Q: How can a nanobody grip a surface that mixes acidic side chains with hydrophobic patches and exposed backbone? The target is a Terrabacteria aldoketomutase: MSFKMIHENYNVSDLDKSIKFYNDALDLHEVRRKTTDDFIIAYLSNDSSDFELELTWLKEHPQAYDLGECEFHLAFKADDYKAAHKKHEEMGCICFENPEMGIYFIEDPDGYWLEILP

The starting nanobody, numbered sequentially along its chain, is: QVQLQESGGGLVQAGGSLKLSCTASGLTFSDTPTGWFRQIARKKREFVASINYRTGYTNYLDSVKGRFIISRDDAKNTLYLQMNSLKPEDTAVYYCAATDKSYFNRKEEDVAYWGQGTQVTVSS

Computed backbone of the complex, before any changes:
């Protein structure tokens, strides 16, 4: 018996803005969507993994989310780390760098941290 | 109504320093993506520096990195640009800028609010 990691969810205040960010910054695209009267869930991925990033918009929570201490992140391996860094620098989304470890983080529109590794 | 007002420009000898200030009404630097652009004569305005309003991470144009320092004072709602080791090629009109997008990127087209600009002239 085994378990497979299949998705991570982020609640977001502006779904279209978040989808655009993940498309522009990380080459993720919407692969499916669930829509109800009360919420929308967009599932993002790319061709490199079965894993999905789930973006949830709640009709009754239109304001920004308090992420607390925000001591969590989702990591992405970049096939061209130098080009990725320059792209994210020009977008203005880099929020932290650790040159000693050779990594940096970008921040999505709601403040969720994404780690970028070579 | 958003208004941005720069100050602190002037004439300075090469190797000198200036500190620019930007005050704002109608927005708060601690919750808005902001930064500085400059315009060298007859050219598009070019990105100079930005500061991430959530984390304080700073981003700089390569040619000013190590010489310019962006900062802010949240109590005074004021954005600063400390310019050290000034060179004649830094001569420009410097603009305080803010965007209504999620990030202060390097495209002048994405700026929503501009200040009036302050002239910095560096003589050799």
């Amino acid at each position: 018996m085994s378990f497979k990691m299949i998705h991570e969810n982020y609640n977001v205040s502006d779904l279209d803005k978040s989808i655009k960010f993940y498309n522009d910054a990380l080459d993720l695209h919407e692969v499916r969507r669930k829509t109800t009267d009360d919420f929308i869930i967009a599932y993002l991925s790319n061709d490199s993994s079965d894993f999905e990033l789930e973006l949830t918009w709640l009709k009754e929570h239109p304001q920004a989310y308090d992420l607390g201490e925000c001591e969590f992140h989702l990591a992405f391996k970049a096939d061209d780390y130098k080009a990725a860094h320059k792209k994210h620098e020009e977008m203005g989304c880099i929020c932290f760098e650790n040159p000693e470890m050779g990594i940096y983080f970008i921040e999505d529109p709601d403040g969720y941290w994404l780690e970028i590794l070579p | 109504q958003v208004q941005l007002q720069e100050s602190g420009g002037g004439l300075v000898q090469a190797g000198g320093s200036l500190k620019l200030s930007c005050t704002a009404s109608g927005l708060t630097f601690s919750d808005t993506p902001t930064g500085w652009f400059r315009q060298i004569a007859r050219k598009k305005r070019e990105f100079v520096a930005s500061i991430n309003y959530r984390t304080g991470y700073t981003n700089y144009l390569d040619s000013v990195k190590g010489r310019f320092i962006i900062s802010r004072d949240d109590a005074k709602n004021t954005l600063y640009l400390q310019m050290n080791s000034l060179k004649p090629e830094d001569t420009a009109v410097y603009y305080c800028a803010a965007t209504d997008k999620s990030y202060f990127n390097r495209k002048e087209e994405d700026v929503a609010y501009w200040g009036q600009g302050t002239q910095v002239t560096v003589s050799s």

A: Polar groups buried on binding need partners to replace water, while nonpolar ones need a close fit. All structures and binding changes here are computed, not measured. Each trial is compared with the baseline, the best design so far.

Q: What does Y57R in CDR2 do?

A: It is predicted to bind far more weakly. Tyr57 lies against the target's Ile94, Cys95 and Phe96 and hydrogen-bonds to Glu97. Arginine yields no reliable pose, suggesting that a charge suited to Glu97 cannot substitute for the ring's packing.

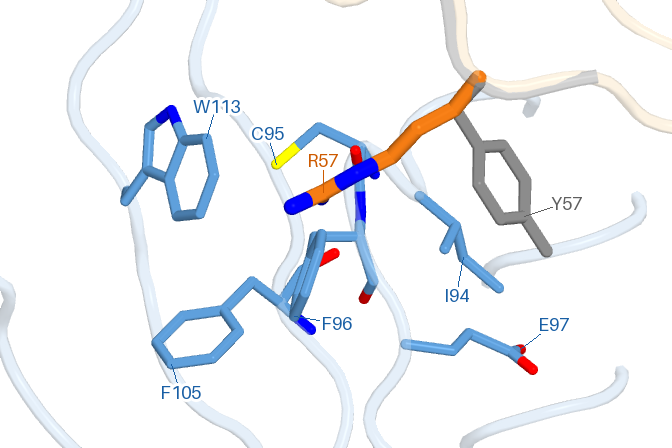
Y57R overlaid on the baseline pose near Ile94, Phe96 and Glu97, with the old side chain gray, the new orange and target residues blue. Here and below, any dashes link polar atoms that lie close in one sampled model; the text counts only contacts that most of the models share.

Q: And Y103I in CDR3?

A: Predicted binding is greatly reduced. Tyr103 contacts the target's Phe21, Gly92, Cys93 and Glu107, and hydrogen-bonds to the backbone of Glu107 and Asp108. With isoleucine the pose is uncertain; a short, branched side chain probably cannot span this patch.

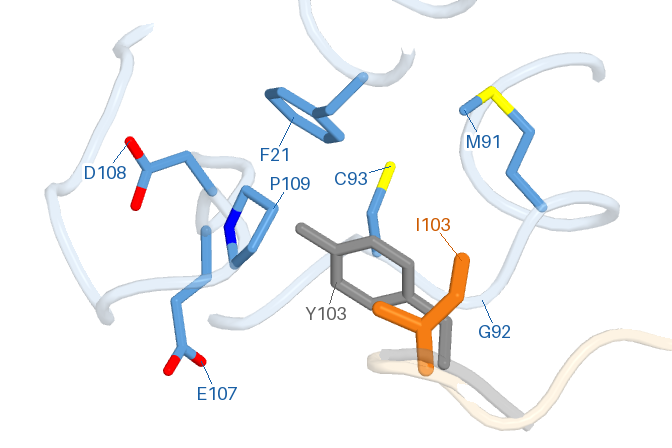
Y103I overlaid on the baseline pose near the target's Phe21, Cys93 and Glu107.

Q: What about K101Q/N105G, both in CDR3?

A: The pair is computed to be favorable and becomes the baseline. Lys101 has no steady contact, whereas glutamine grazes the target's Lys17 and Pro109. Asn105 rests against target Met91, which glycine only brushes.

Elsewhere, framework Asp62 and Lys65 gain salt bridges to target Lys86 and Glu89, and Ser102 gains a hydrogen bond to the target's Asp108 backbone, while Arg54 and Tyr103 lose theirs to the target backbone. The binder may settle differently, but neither replacement can be credited alone.

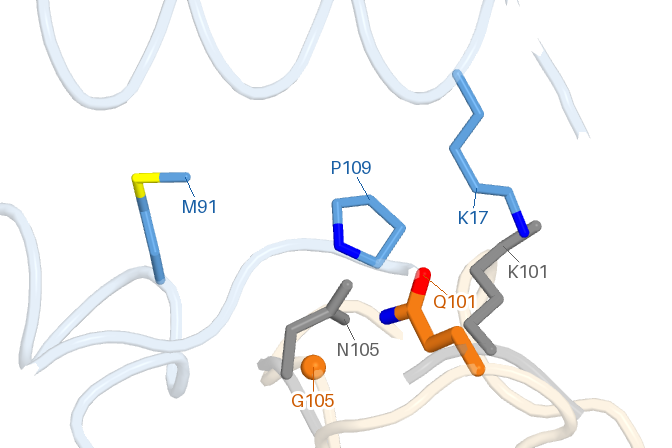
K101Q/N105G near the target's Lys17, Met91 and Pro109, with the old binder overlaid on the new pose.

Q: How does T55I/Y57G fare in CDR2?

A: It is computed to be strongly unfavorable, with no dependable pose. Thr55 hydrogen-bonds to the target's Cys95 backbone and touches Trp113. Isoleucine lacks that hydroxyl, and glycine removes the ring covering target Ile94 and Cys95. Either loss could be responsible.

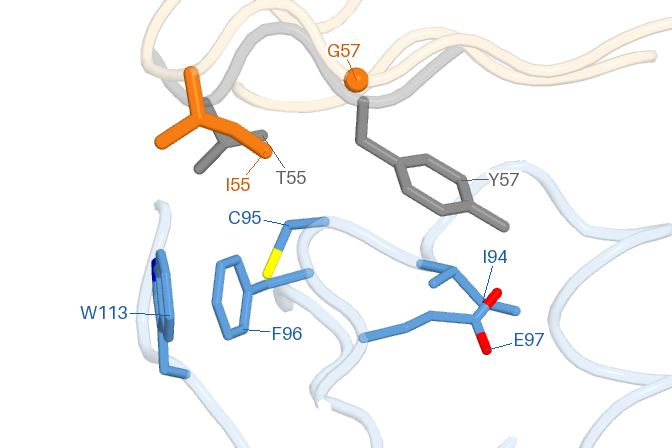
T55I/Y57G overlaid on the baseline pose near the target's Ile94, Cys95 and Trp113.

Q: What follows from S102M/R106K in CDR3?

A: Predicted binding is sharply reduced. Ser102 hydrogen-bonds to the target backbone at Asp108, Pro109 and Gly111. Arg106 bonds to the target's Glu89 backbone and lies along Glu90, Met91 and Gly92. Methionine may fit poorly, or lysine may not reproduce arginine's broad contact; without a trustworthy pose, the cause stays open.

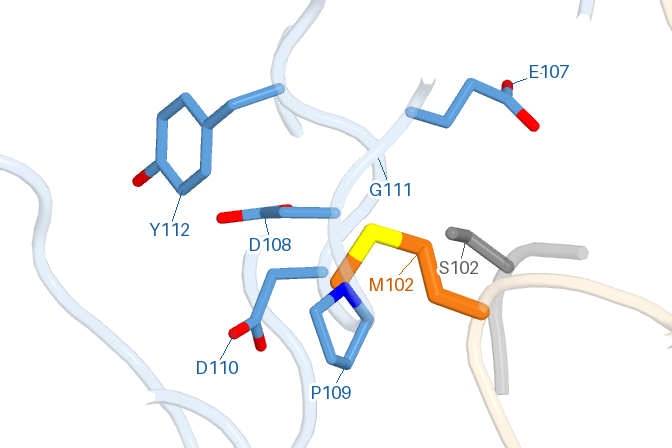
S102M overlaid on the baseline pose beside the target's Asp108, Pro109 and Gly111.

Q: And R54N/Y103T, spanning CDR2 and CDR3?

A: This variant is predicted to bind much more weakly and cannot be placed with confidence. Asparagine cannot keep Arg54's salt bridge to target Glu107, and threonine removes the ring from target Phe21. The result resembles Y103I, so it says little about position 54 itself.

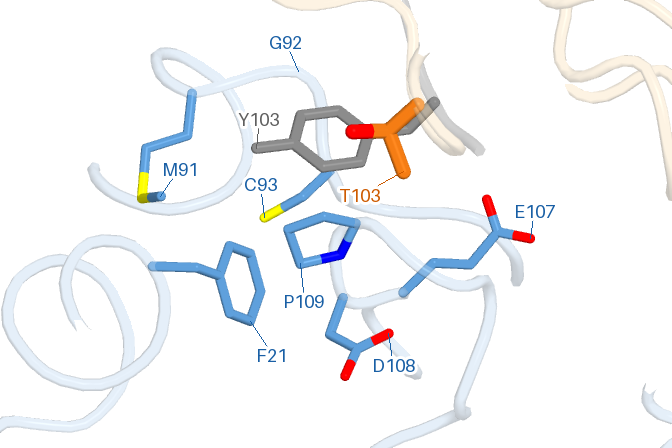
Y103T overlaid on the baseline pose near the target's Phe21, Cys93 and Pro109.

Q: What does F104Y do in CDR3?

A: The added hydroxyl is computed to be highly unfavorable. Phe104 only skims the target's Met91 and Gly92, and tyrosine skims just Gly92. Binder Asn59, Asp62 and Ser102 lose polar links to target Glu89, Lys86 and Asp108, although Arg54, Gln101 and Ser102 gain other contacts. Position 104 may help shape the loop.

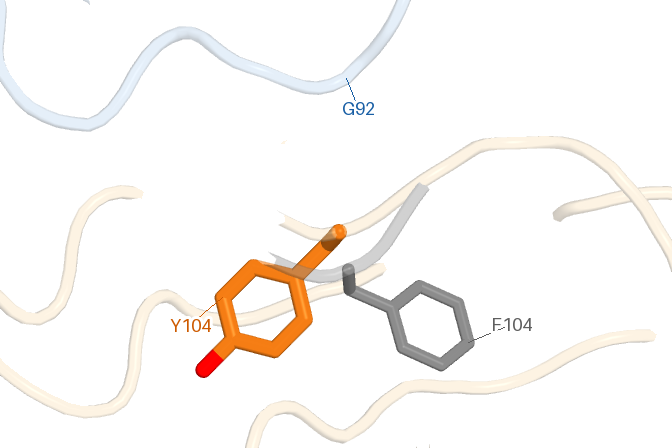
F104Y beside the target's Gly92.

Q: How about Y57S/S102R, in CDR2 and CDR3?

A: Predicted binding is reduced. Ser57 hydrogen-bonds to the target's Cys95 backbone but gives up tyrosine's packing and its bond to Glu97. Arg102 lies along the target's Glu107 and Pro109 to Gly111, keeping the main-chain bond to Pro109 while losing serine's others. Binder Tyr53 gains a bond to Glu107, but Thr55 and Tyr103 lose some packing. The replacements' separate effects are unknown.

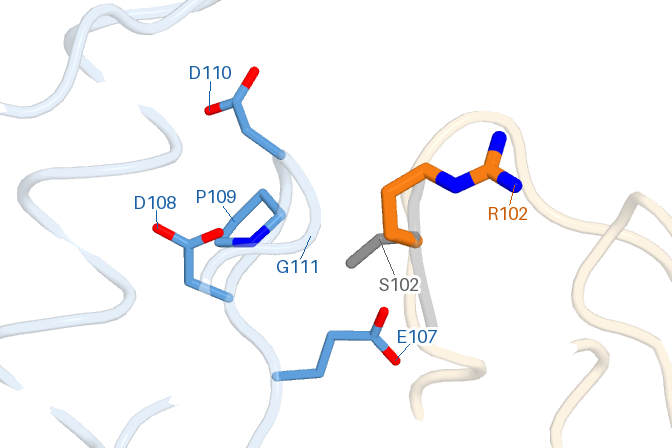
S102R beside the target's Glu107, Pro109, Asp110 and Gly111.

Q: What happens with K107S in CDR3?

A: Predicted binding is essentially unchanged, and the baseline stays. Neither lysine nor serine makes steady contact with the target, so this binder charge seems dispensable.

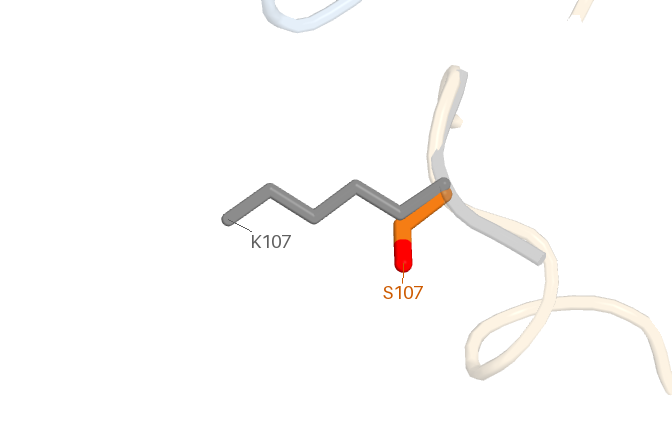
K107S, with no target residue close enough to draw.

Q: And S102A by itself?

A: It is predicted to bind more tightly and is carried forward. Alanine loses serine's side-chain hydrogen bonds but retains the main-chain bond to target Pro109 and the contact with Asp110. Perhaps the hydroxyl's bonds do not repay the cost of shedding water.

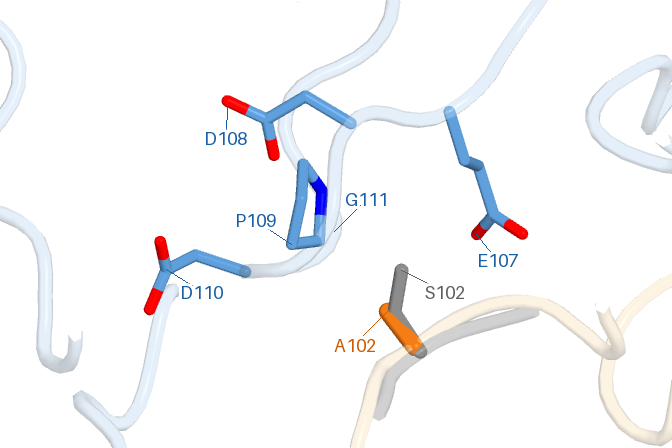
S102A beside the target's Asp108, Pro109 and Asp110.

Q: What does Y53R change in CDR2?

A: Predicted binding is improved, and Arg53 joins the baseline. Tyr53 has no lasting target contact, whereas arginine forms a salt bridge with target Glu107. Binder Arg54 loses its own bridge to that glutamate, so position 53 may simply offer the charge a better approach.

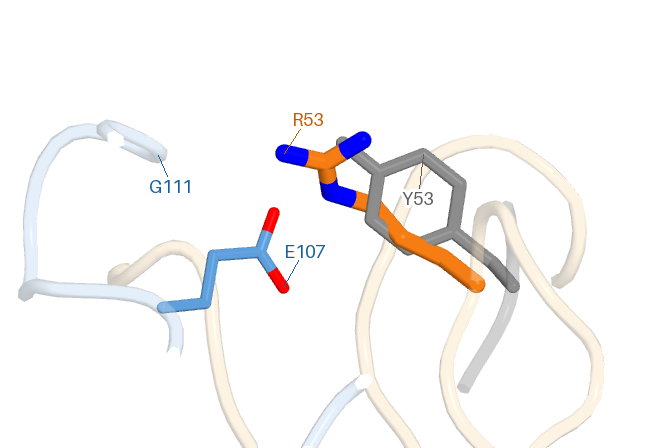
Y53R near the target's Glu107 and Gly111.

Q: How does D100Y in CDR3 fare?

A: It is computed to be unfavorable. Asp100 lightly touches the target's Lys17, while tyrosine finds no steady partner. Binder Arg106 loses contact with target Met91 and Gly92, and binder Lys107 approaches the like-charged target Lys20. Aspartate may suit these nearby positive charges and help position the loop.

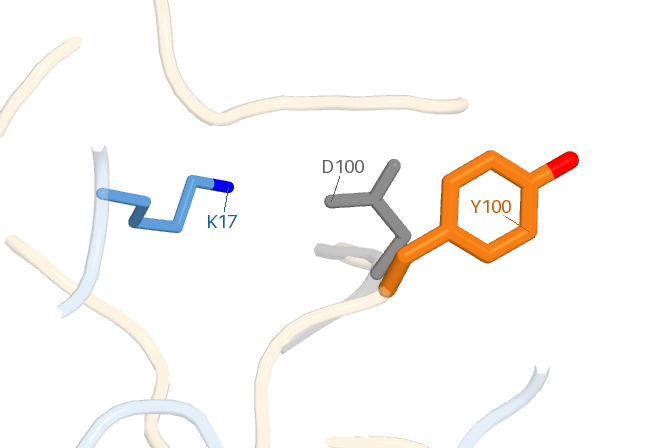
D100Y near the target's Lys17.

Q: What about F104I?

A: Predicted binding is greatly reduced. Isoleucine just brushes target Gly92, losing phenylalanine's light touch on Met91, and binder Arg106 comes away from both. Together with F104Y, this suggests the loop needs phenylalanine's particular shape.

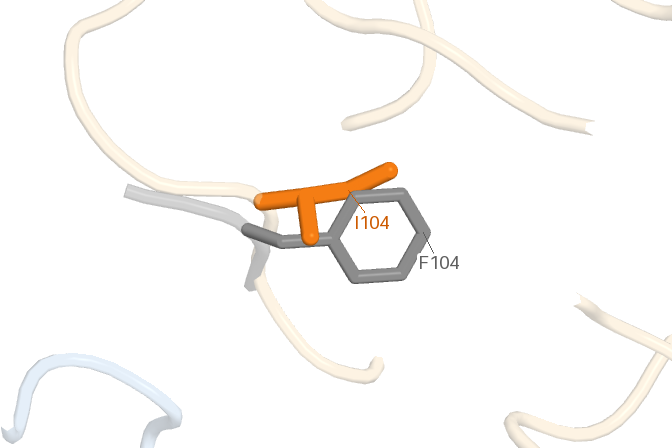
F104I, with no target residue close enough to draw.

Q: And G105N, restoring the starting residue?

A: The reversal is predicted to bind far more weakly. Both residues merely graze target Met91, so contacts do not explain it. Glycine may allow a backbone turn that asparagine strains, and it likely contributes to the gain from K101Q/N105G.

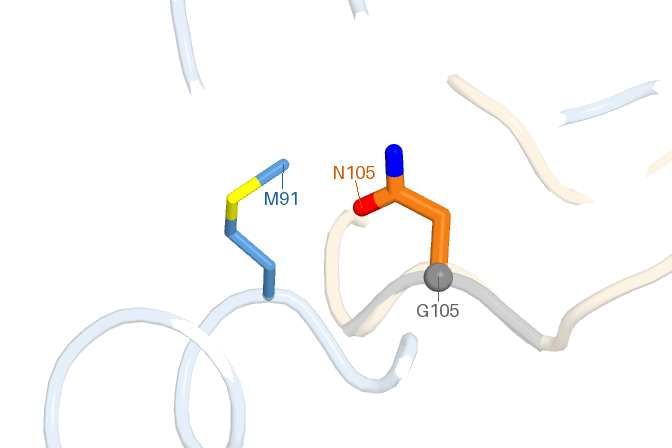
G105N beside the target's Met91.

Q: What does N52G do in CDR2?

A: Predicted binding is reduced. Asn52 touches the target's Cys95 and hydrogen-bonds to Glu107; glycine does neither. Binder Arg54 gains a bond to the target's Glu69 backbone, but Thr55 and Tyr103 lose some packing and Asp62 loses its salt bridge. Asparagine may steady the surrounding interface.

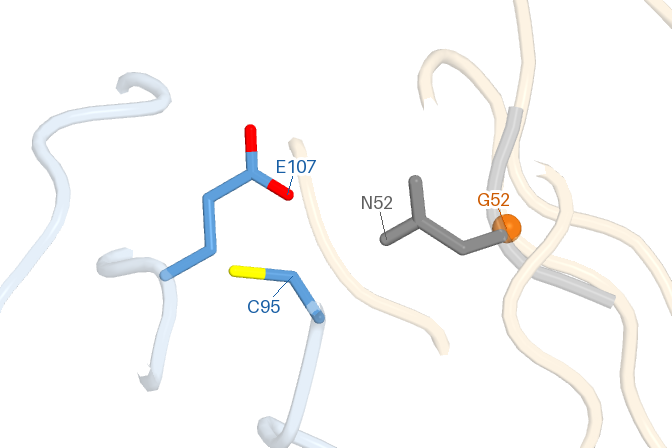
N52G near the target's Cys95 and Glu107.

Q: And N52M/Y103F, across CDR2 and CDR3?

A: The combination is computed to be unfavorable. Met52 contacts target Cys93, Cys95 and Glu107 but loses the hydrogen bond. Phe103 preserves tyrosine's packing and adds target Glu107. The binder's Asp62 salt bridge and Arg106's contact with target Met91 disappear. Losing asparagine's bond would fit N52G, though the missing tyrosine hydroxyl could also matter.

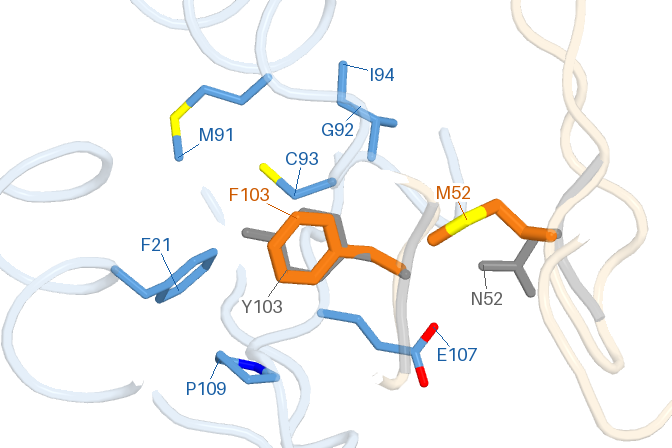
N52M/Y103F near the target's Phe21, Cys93 and Glu107.

Q: Which design is best overall?

A: Y53R/K101Q/S102A/N105G is predicted to bind far more tightly than the start, with moderate confidence in its modelled interface. Its sequence is: QVQLQESGGGLVQAGGSLKLSCTASGLTFSDTPTGWFRQIARKKREFVASINRRTGYTNYLDSVKGRFIISRDDAKNTLYLQMNSLKPEDTAVYYCAATDQAYFGRKEEDVAYWGQGTQVTVSS

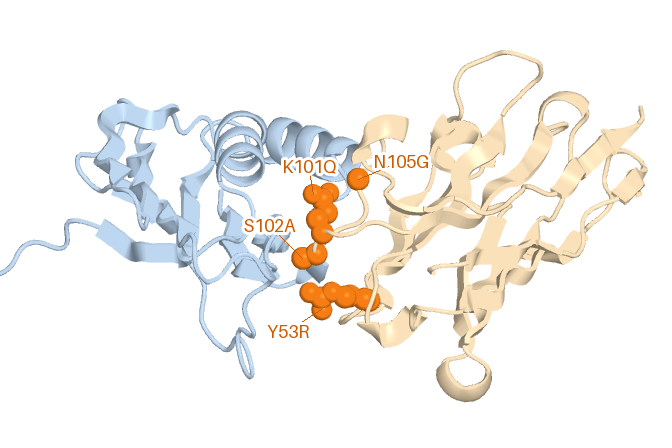
The final complex, with the target pale blue, the binder pale orange and side chains differing from the start as orange spheres.

Q: What does this target want from a binder?

A: The predictions favor tyrosine at binder position 57, over the target's Ile94 and Cys95, and an aromatic ring at 103, against Phe21. Target Glu107 suits a hydrogen-bonding Asn52 and a positive Arg53. Thr55, Asn59 and Arg106 bond to target backbone, while framework Asp62 and Lys65 supply salt bridges, though none of these is tested alone.

In CDR3, the predictions favor a small, nonpolar Ala102 beside target Pro109, with Asp100, Phe104 and Gly105 retained despite their slight contacts. They argue against exchanging the interface rings for short or charged side chains, removing Asn52's amide, or assuming that a residue with little target contact is free to change.